Scientist: The target is a bacterial dTDP-4-dehydrorhamnose 3,5-epimerase: MTRHWQRIESLVSGSMEVPGLPGVRLDTIPVFPDPRGTLHELFRVDEVPPGFQPLMACSSWSHSGVVRGPHQHVQQDDYFTFAGPSDFLVALWDARPGAAGADRGWLIEAGQTHPLHIYVPRGVVHGYKNVGSVSGLVVTVTSLLYRGWGRRDPVDEIRHELDPKVPYVFPEV

The starting antibody Fv, numbered sequentially along each chain, is: VH: EVQLEESGGGLVTPGGSLRLSCAASGYTISDFKHSWVRQTPEKRLEWVAFITVNGGETSYPDTVKGRFTISRDDAKNTLYLQMSSLQSEDTAMYYCTRFAFFTFKYWGRGTTLTVSS VL: QAVVTQESALTTSPGETVTLTCRSSTGDVAGGRVANWVQEKPDHLFTGLIGATDLRSAGVPVRFSGSLIGGKAALTITGAQTEDEAIYFCALRHNMHSVFGGGTKLTVL

Folding the sequences together gives this model.
Amino acid sequence: MTRHWQRIESLVSGSMEVPGLPGVRLDTIPVFPDPRGTLHELFRVDEVPPGFQPLMACSSWSHSGVVRGPHQHVQQDDYFTFAGPSDFLVALWDARPGAAGADRGWLIEAGQTHPLHIYVPRGVVHGYKNVGSVSGLVVTVTSLLYRGWGRRDPVDEIRHELDPKVPYVFPEV
Amino acid sequence: EVQLEESGGGLVTPGGSLRLSCAASGYTISDFKHSWVRQTPEKRLEWVAFITVNGGETSYPDTVKGRFTISRDDAKNTLYLQMSSLQSEDTAMYYCTRFAFFTFKYWGRGTTLTVSS
Amino acid sequence: QAVVTQESALTTSPGETVTLTCRSSTGDVAGGRVANWVQEKPDHLFTGLIGATDLRSAGVPVRFSGSLIGGKAALTITGAQTEDEAIYFCALRHNMHSVFGGGTKLTVL
């Protein structure tokens, strides 16, 4: 069970590395409204973290109150977009060698009311909960293809939510 | 130190207009979500306006939609509530509030609006 | 059109555990509503205690906790102190709209 939660209450405009969580980066998302609606970019190769190589994009829709994860990847990095619909509580843990493990966690608000990209490198355990009242969208740009080229490889995912002995437990809401 | 200071309240006749201001200090206003909340003479709280980070979206309850507009001047670090077509039921103490982690965390001391003929 | 209902008043004593509740007229709180708890002290001193139903704000004493109980949002004070005497408002949020309850006056004798 996580004993120490650090809350990231705001992102100053631009980008910041999450304190105490090396390589995890938050980017603000410019949203461009006009009479037809709004537009925002999902990623730009000239703005993503150095060394991140986007290969695939996917989206998930989560009903209100639904938790996805916690998950981690062995070789995959993720560039998440939380820009709505709905808001999410994002939880992170550092499972990399020599890191705090499950004892320390980070909480981040992200979504329609606080648009953010969150870069999550391999070895960082992550999950998100739709804390809004409507179904929510999360877009993920990944550095690996799901199951590799032609879907011939094993899934690069450790699904901690399926193992009750694992201490990476999303905070109850 | 996060501080919020409302101003601009006063006495207005029905149908009138008024703009409230909320000067923020100790943080950058565009980095956070904000609301205006009013406390009526009956001591009830009513949410009246919401603005997202960077001002991308705003929302209002039906009771004030079309009459109230929340806005921001990032250069002055100041939040505004423009009110028009004021009615006697708009009489209240008006507070600006800054969110922290999904909570109405920080509040100002309020400014009073009285709508009376 | 939702009405958010709270107890009008509760009395407790120092060291006791007290629970305040918050319900929506339109159904269970867990069914797509998110609770916020706000404390008002004299003179009009408001501060947020709990957001996202159970997330305690930074600097709020650990004796304050939020939860869901029987379809209602709940604020529990474990080991109430005399300075906890205040009015406690619940707000239920849905789709960027918030509706406040009438507030609970907590007296600590």

What is the site like?

Colleague: It combines strands and loops. Heavy F101 and F102 in CDR-H3 lie against the strands around target L89 and E109. Heavy K33, F50, T52 and V53 surround target T113, while CDR-L3 reaches target S133. These structures, and every effect on binding, are computed rather than measured.

Scientist: Give me a verdict on heavy F32Q: tighter, looser or the same?

Colleague: Predicted tighter, so it is kept. This CDR-H1 phenylalanine rests against target E9 and S10, whereas glutamine hydrogen-bonds to the E9 backbone. Heavy R98 also gains a salt bridge to target E9. A polar partner probably suits this polar loop better.

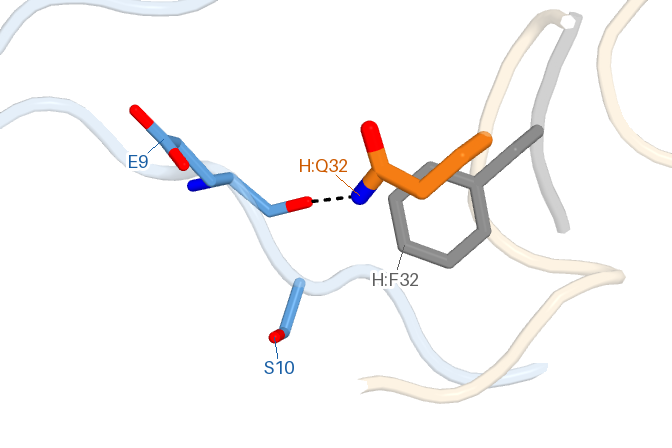
Heavy F32Q beside target E9 and S10, with the old side chain gray, the new one orange and target residues blue. These views use one predicted model apiece and draw its polar contacts as dashes; some don't hold up in repeat predictions, and the text doesn't count them.

Scientist: What does heavy T52N+Y106R do to affinity?

Colleague: It lowers predicted affinity. Asparagine in CDR-H2 touches target T113 as threonine does, but arginine in CDR-H3 gives up tyrosine's faint contact with target E9. Light A58 also leaves target R7. These small changes don't single out either mutation.

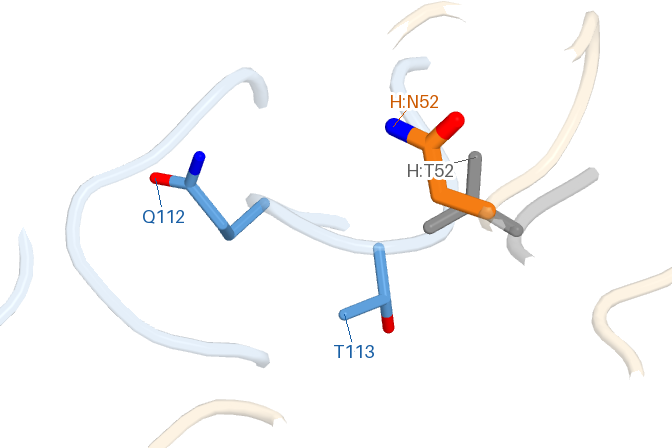
Heavy T52N beside target Q112 and T113.

Scientist: Which way does binding move with heavy V53A+E57Q?

Colleague: Upward in the prediction, and both CDR-H2 mutations carry forward. Alanine retains valine's backbone hydrogen bond with target T113 and its contact with H114. Glutamine, like glutamate, only grazes target Q112. Heavy Y106 gains a hydrogen bond to target E9, which may help, but the mutated residues' own contacts offer no explanation.

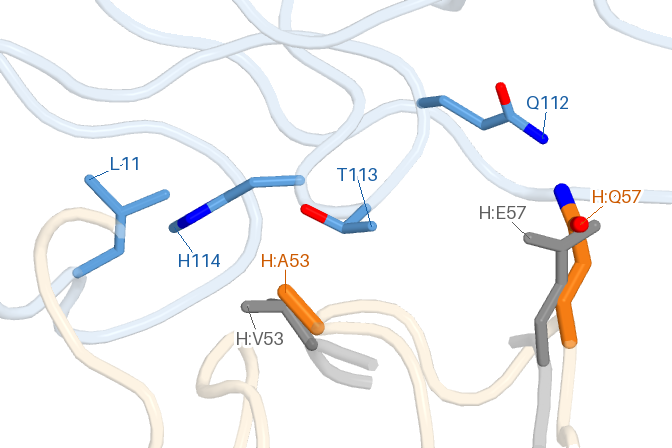
Heavy V53A+E57Q with target L11, Q112, T113 and H114.

Scientist: Is light A52W tighter, looser or the same?

Colleague: Far looser, as modelled. This CDR-L2 alanine sits against target V131. Tryptophan also reaches target E109 and V173, but heavy F102 loses contact with target L89 and E109. The large ring probably crowds a more useful neighbor.

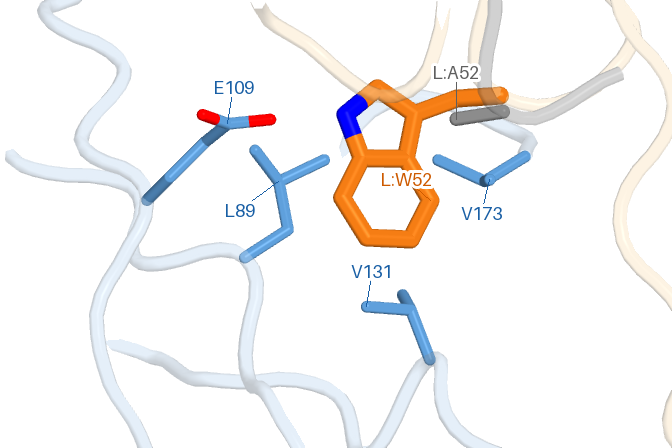
Light A52W near target L89, E109, V131 and V173, with the old binder laid onto the new pose.

Scientist: Tell me what heavy F50V + light R93L does to affinity.

Colleague: It lowers computed affinity sharply. Valine no longer reaches target T113 as phenylalanine does, and heavy K33 loses its bonds to target E109 and T113. Light position 93 only brushes target S133 either way. I suspect the missing ring, though this variant doesn't isolate it.

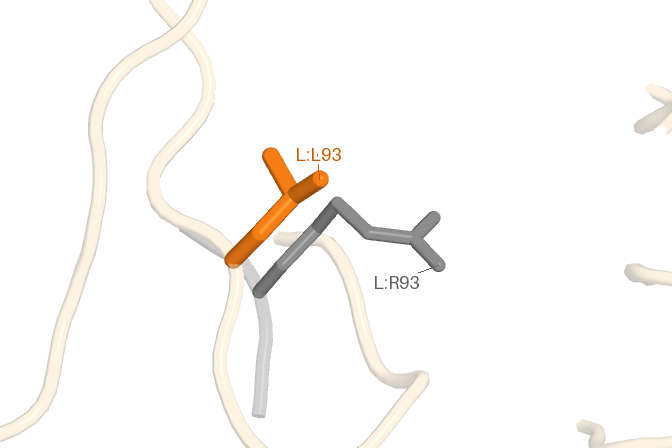
Light R93L, with no target residue close enough to draw.

Scientist: And the direction for heavy A53L+F102K?

Colleague: Predicted binding falls steeply. Leucine still touches target H114 but loses the backbone bond with T113. Heavy F102 covers target D87, L89, E109 and V131; lysine keeps V131 and forms a salt bridge with D87. The pose shifts too. One charge pair apparently cannot make up for these combined losses.

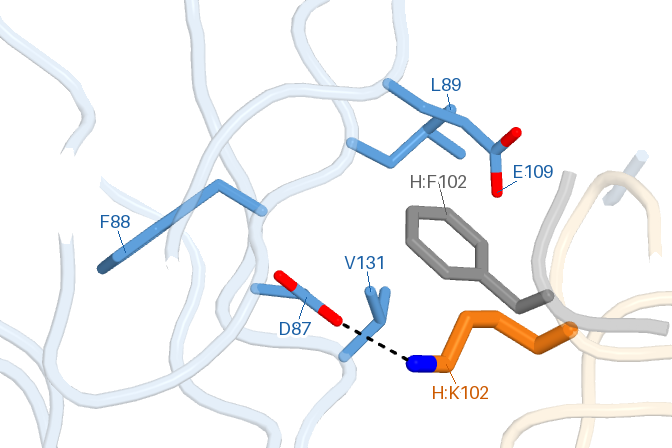
Heavy F102K among target D87, F88, L89, E109 and V131.

Scientist: Your verdict on heavy K33P+G55S?

Colleague: Tighter by prediction, making it the best design so far. Proline stays against target T113, although lysine's hydrogen bond there and its salt bridge with target E109 disappear. Serine adds a contact with target V31 that glycine lacks. Both mutations could also stiffen their loops, but neither can take the credit alone.

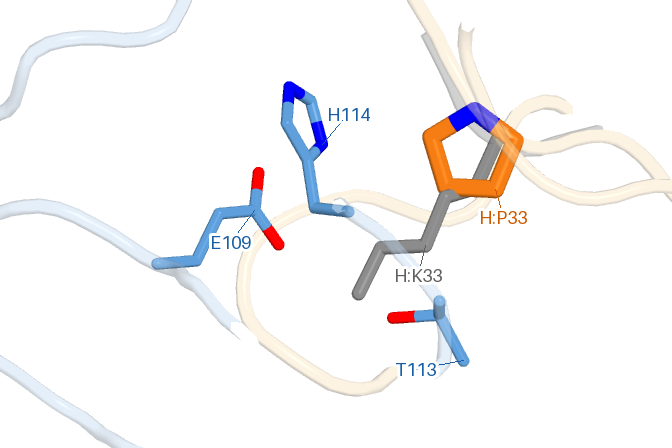
Heavy K33P beside target E109, T113 and H114.

Scientist: What does light R33Y do to affinity?

Colleague: Predicted affinity is about unchanged, so arginine stays. Either side chain at this CDR-L1 position merely skims target S133, suggesting that its charge matters little.

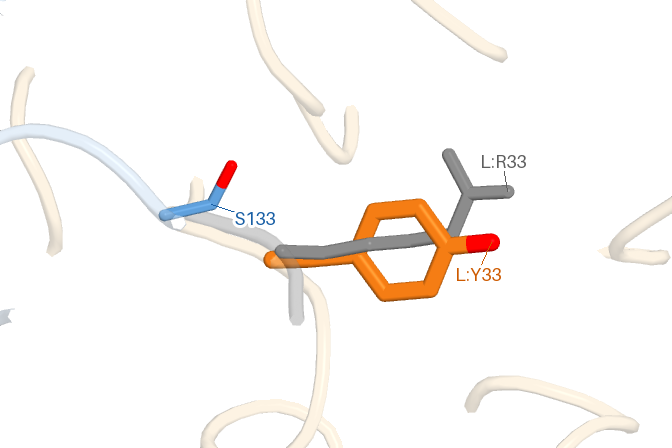
Light R33Y near target S133.

Scientist: Does heavy D31N + light G31S move binding either way?

Colleague: No clear shift is predicted, and neither is kept. Asparagine preserves aspartate's backbone hydrogen bond to target H114, bonds to the backbone of target L11 instead of S13, and loses contact with V12. That looks like a roughly even trade. Light position 31 has no stable contact before or after.

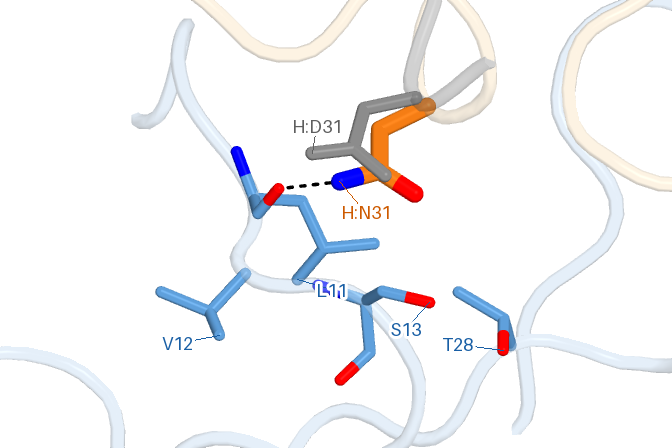
Heavy D31N with target L11, V12, S13 and T28.

Scientist: Tighter, looser or the same for heavy F101N+F102L?

Colleague: Much looser in the prediction. Heavy F101 spreads across target R7, I8, E9, L89, L107, I108 and E109. Asparagine keeps the backbone bond but replaces that packing with hydrogen bonds to target E9 and E109. Leucine retains target D87 and V131 while losing L89 and E109. This patch seems to need broad aromatic surfaces to bury its nonpolar atoms.

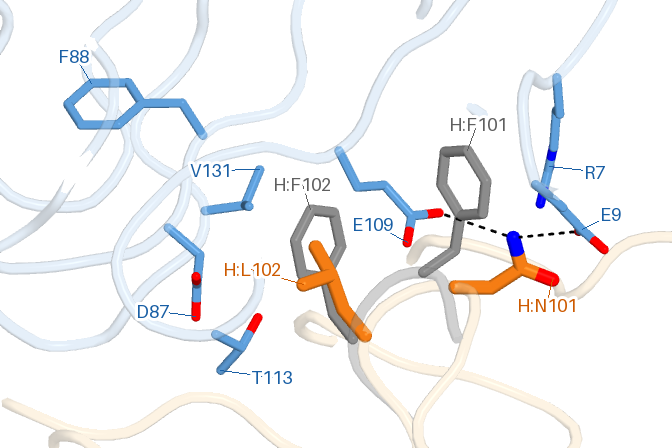
Heavy F101N+F102L among target R7, E9, D87, E109 and V131.

Scientist: How does light G31S+R33Y affect affinity?

Colleague: It leaves computed affinity about where it is, so the pair isn't adopted. Serine, like glycine, finds no lasting partner, and tyrosine grazes target S133 as arginine does. Both appear too peripheral to matter.

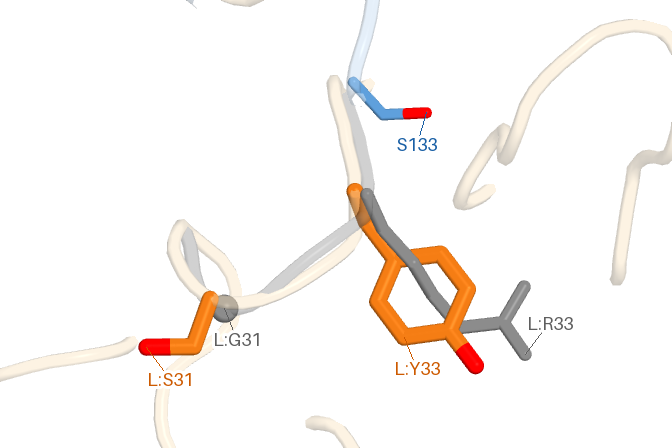
Light G31S+R33Y near target S133.

Scientist: Which direction for heavy T52L+N54L?

Colleague: Downward: predicted binding weakens. Leucine at heavy 52 adds target Q112 to its T113 contact. Leucine at heavy 54 keeps target T28 but cannot make asparagine's hydrogen bond to the I29 backbone. CDR-H1 contacts also rearrange, with heavy Q32 bonding to target H114 instead of E9. Either disturbance might be responsible.

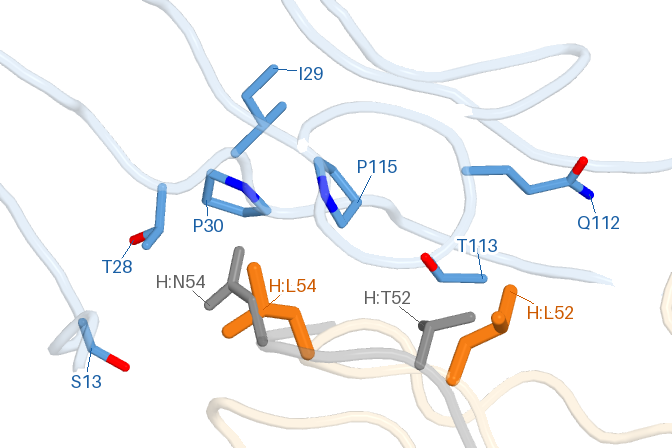
Heavy T52L+N54L with target T28, I29, Q112 and T113.

Scientist: What's the verdict on light G32V?

Colleague: About the same predicted binding, so glycine stays. Both residues only brush target S133. Light N95 loses its backbone hydrogen bond to that serine, apparently at little cost.

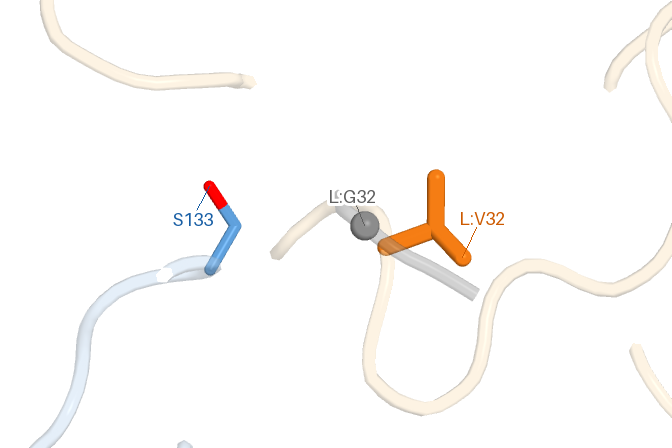
Light G32V near target S133.

Scientist: Tell me what heavy P33A+N54L does to affinity.

Colleague: Expected affinity hardly changes, and the best design so far stands. Alanine touches target T113 less than proline does. Leucine again loses the bond to target I29, but now reaches H114 and L116 as well as T28, perhaps compensating. Heavy N54L is thus tolerable here, hinting that the earlier decline involves heavy T52L.

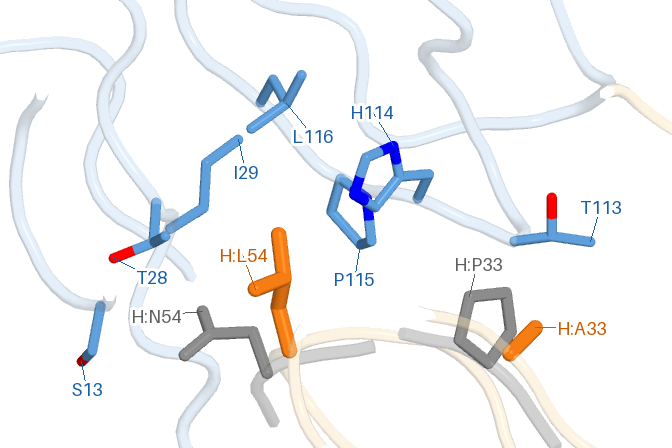
Heavy P33A+N54L with target T28, I29, T113, H114 and L116.

Scientist: Where does binding go with heavy F50T + light D54W?

Colleague: Down, as modelled. Threonine loses phenylalanine's contact with target T113. Tryptophan keeps aspartate's contact with target V173 and adds K129 and E172. Both variants that shrink heavy F50 fare worse, suggesting that its ring matters, though each carries a second mutation.

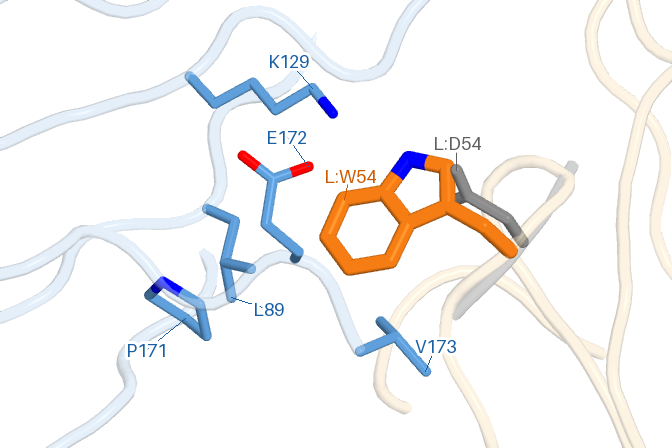
Light D54W among target L89, K129, P171, E172 and V173.

Scientist: Which design is best overall?

Colleague: Heavy F32Q+K33P+V53A+G55S+E57Q, with the light chain unchanged. Its interface is confidently modelled, and it is predicted to bind far better than the start: VH: EVQLEESGGGLVTPGGSLRLSCAASGYTISDQPHSWVRQTPEKRLEWVAFITANSGQTSYPDTVKGRFTISRDDAKNTLYLQMSSLQSEDTAMYYCTRFAFFTFKYWGRGTTLTVSS VL: QAVVTQESALTTSPGETVTLTCRSSTGDVAGGRVANWVQEKPDHLFTGLIGATDLRSAGVPVRFSGSLIGGKAALTITGAQTEDEAIYFCALRHNMHSVFGGGTKLTVL

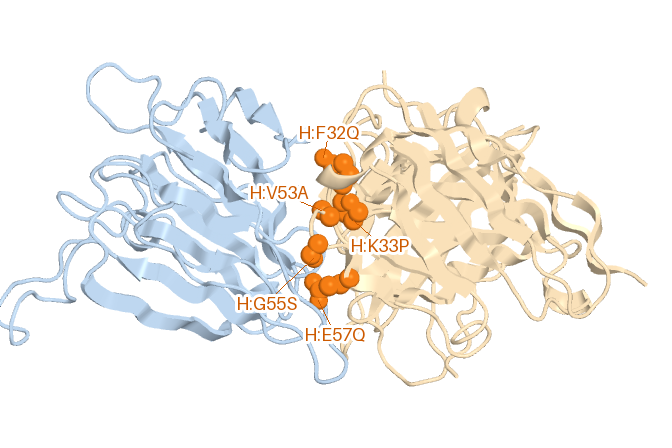
The whole final complex, with the target pale blue, the binder pale orange and side chains that differ from the start as orange spheres.

Scientist: So what does this target want from a binder?

Colleague: The predictions favor aromatic rings at heavy 101 and 102 over the strands around target L89, with a small neighbor at light 52. Target E9 suits polar partners: heavy Q32, R98 and Y106. Around target T113, they favor heavy F50 and T52, with a small residue at heavy 53 holding the backbone hydrogen bond. Heavy P33 and S55 do well together, even without the salt bridge to target E109.

They argue against bulk at light 52 and, less directly, against shrinking heavy F50 or trading the CDR-H3 rings for polar contacts. The mutations at light 31 to 33 make little difference. Added contacts don't seem to pay when the central aromatic packing suffers.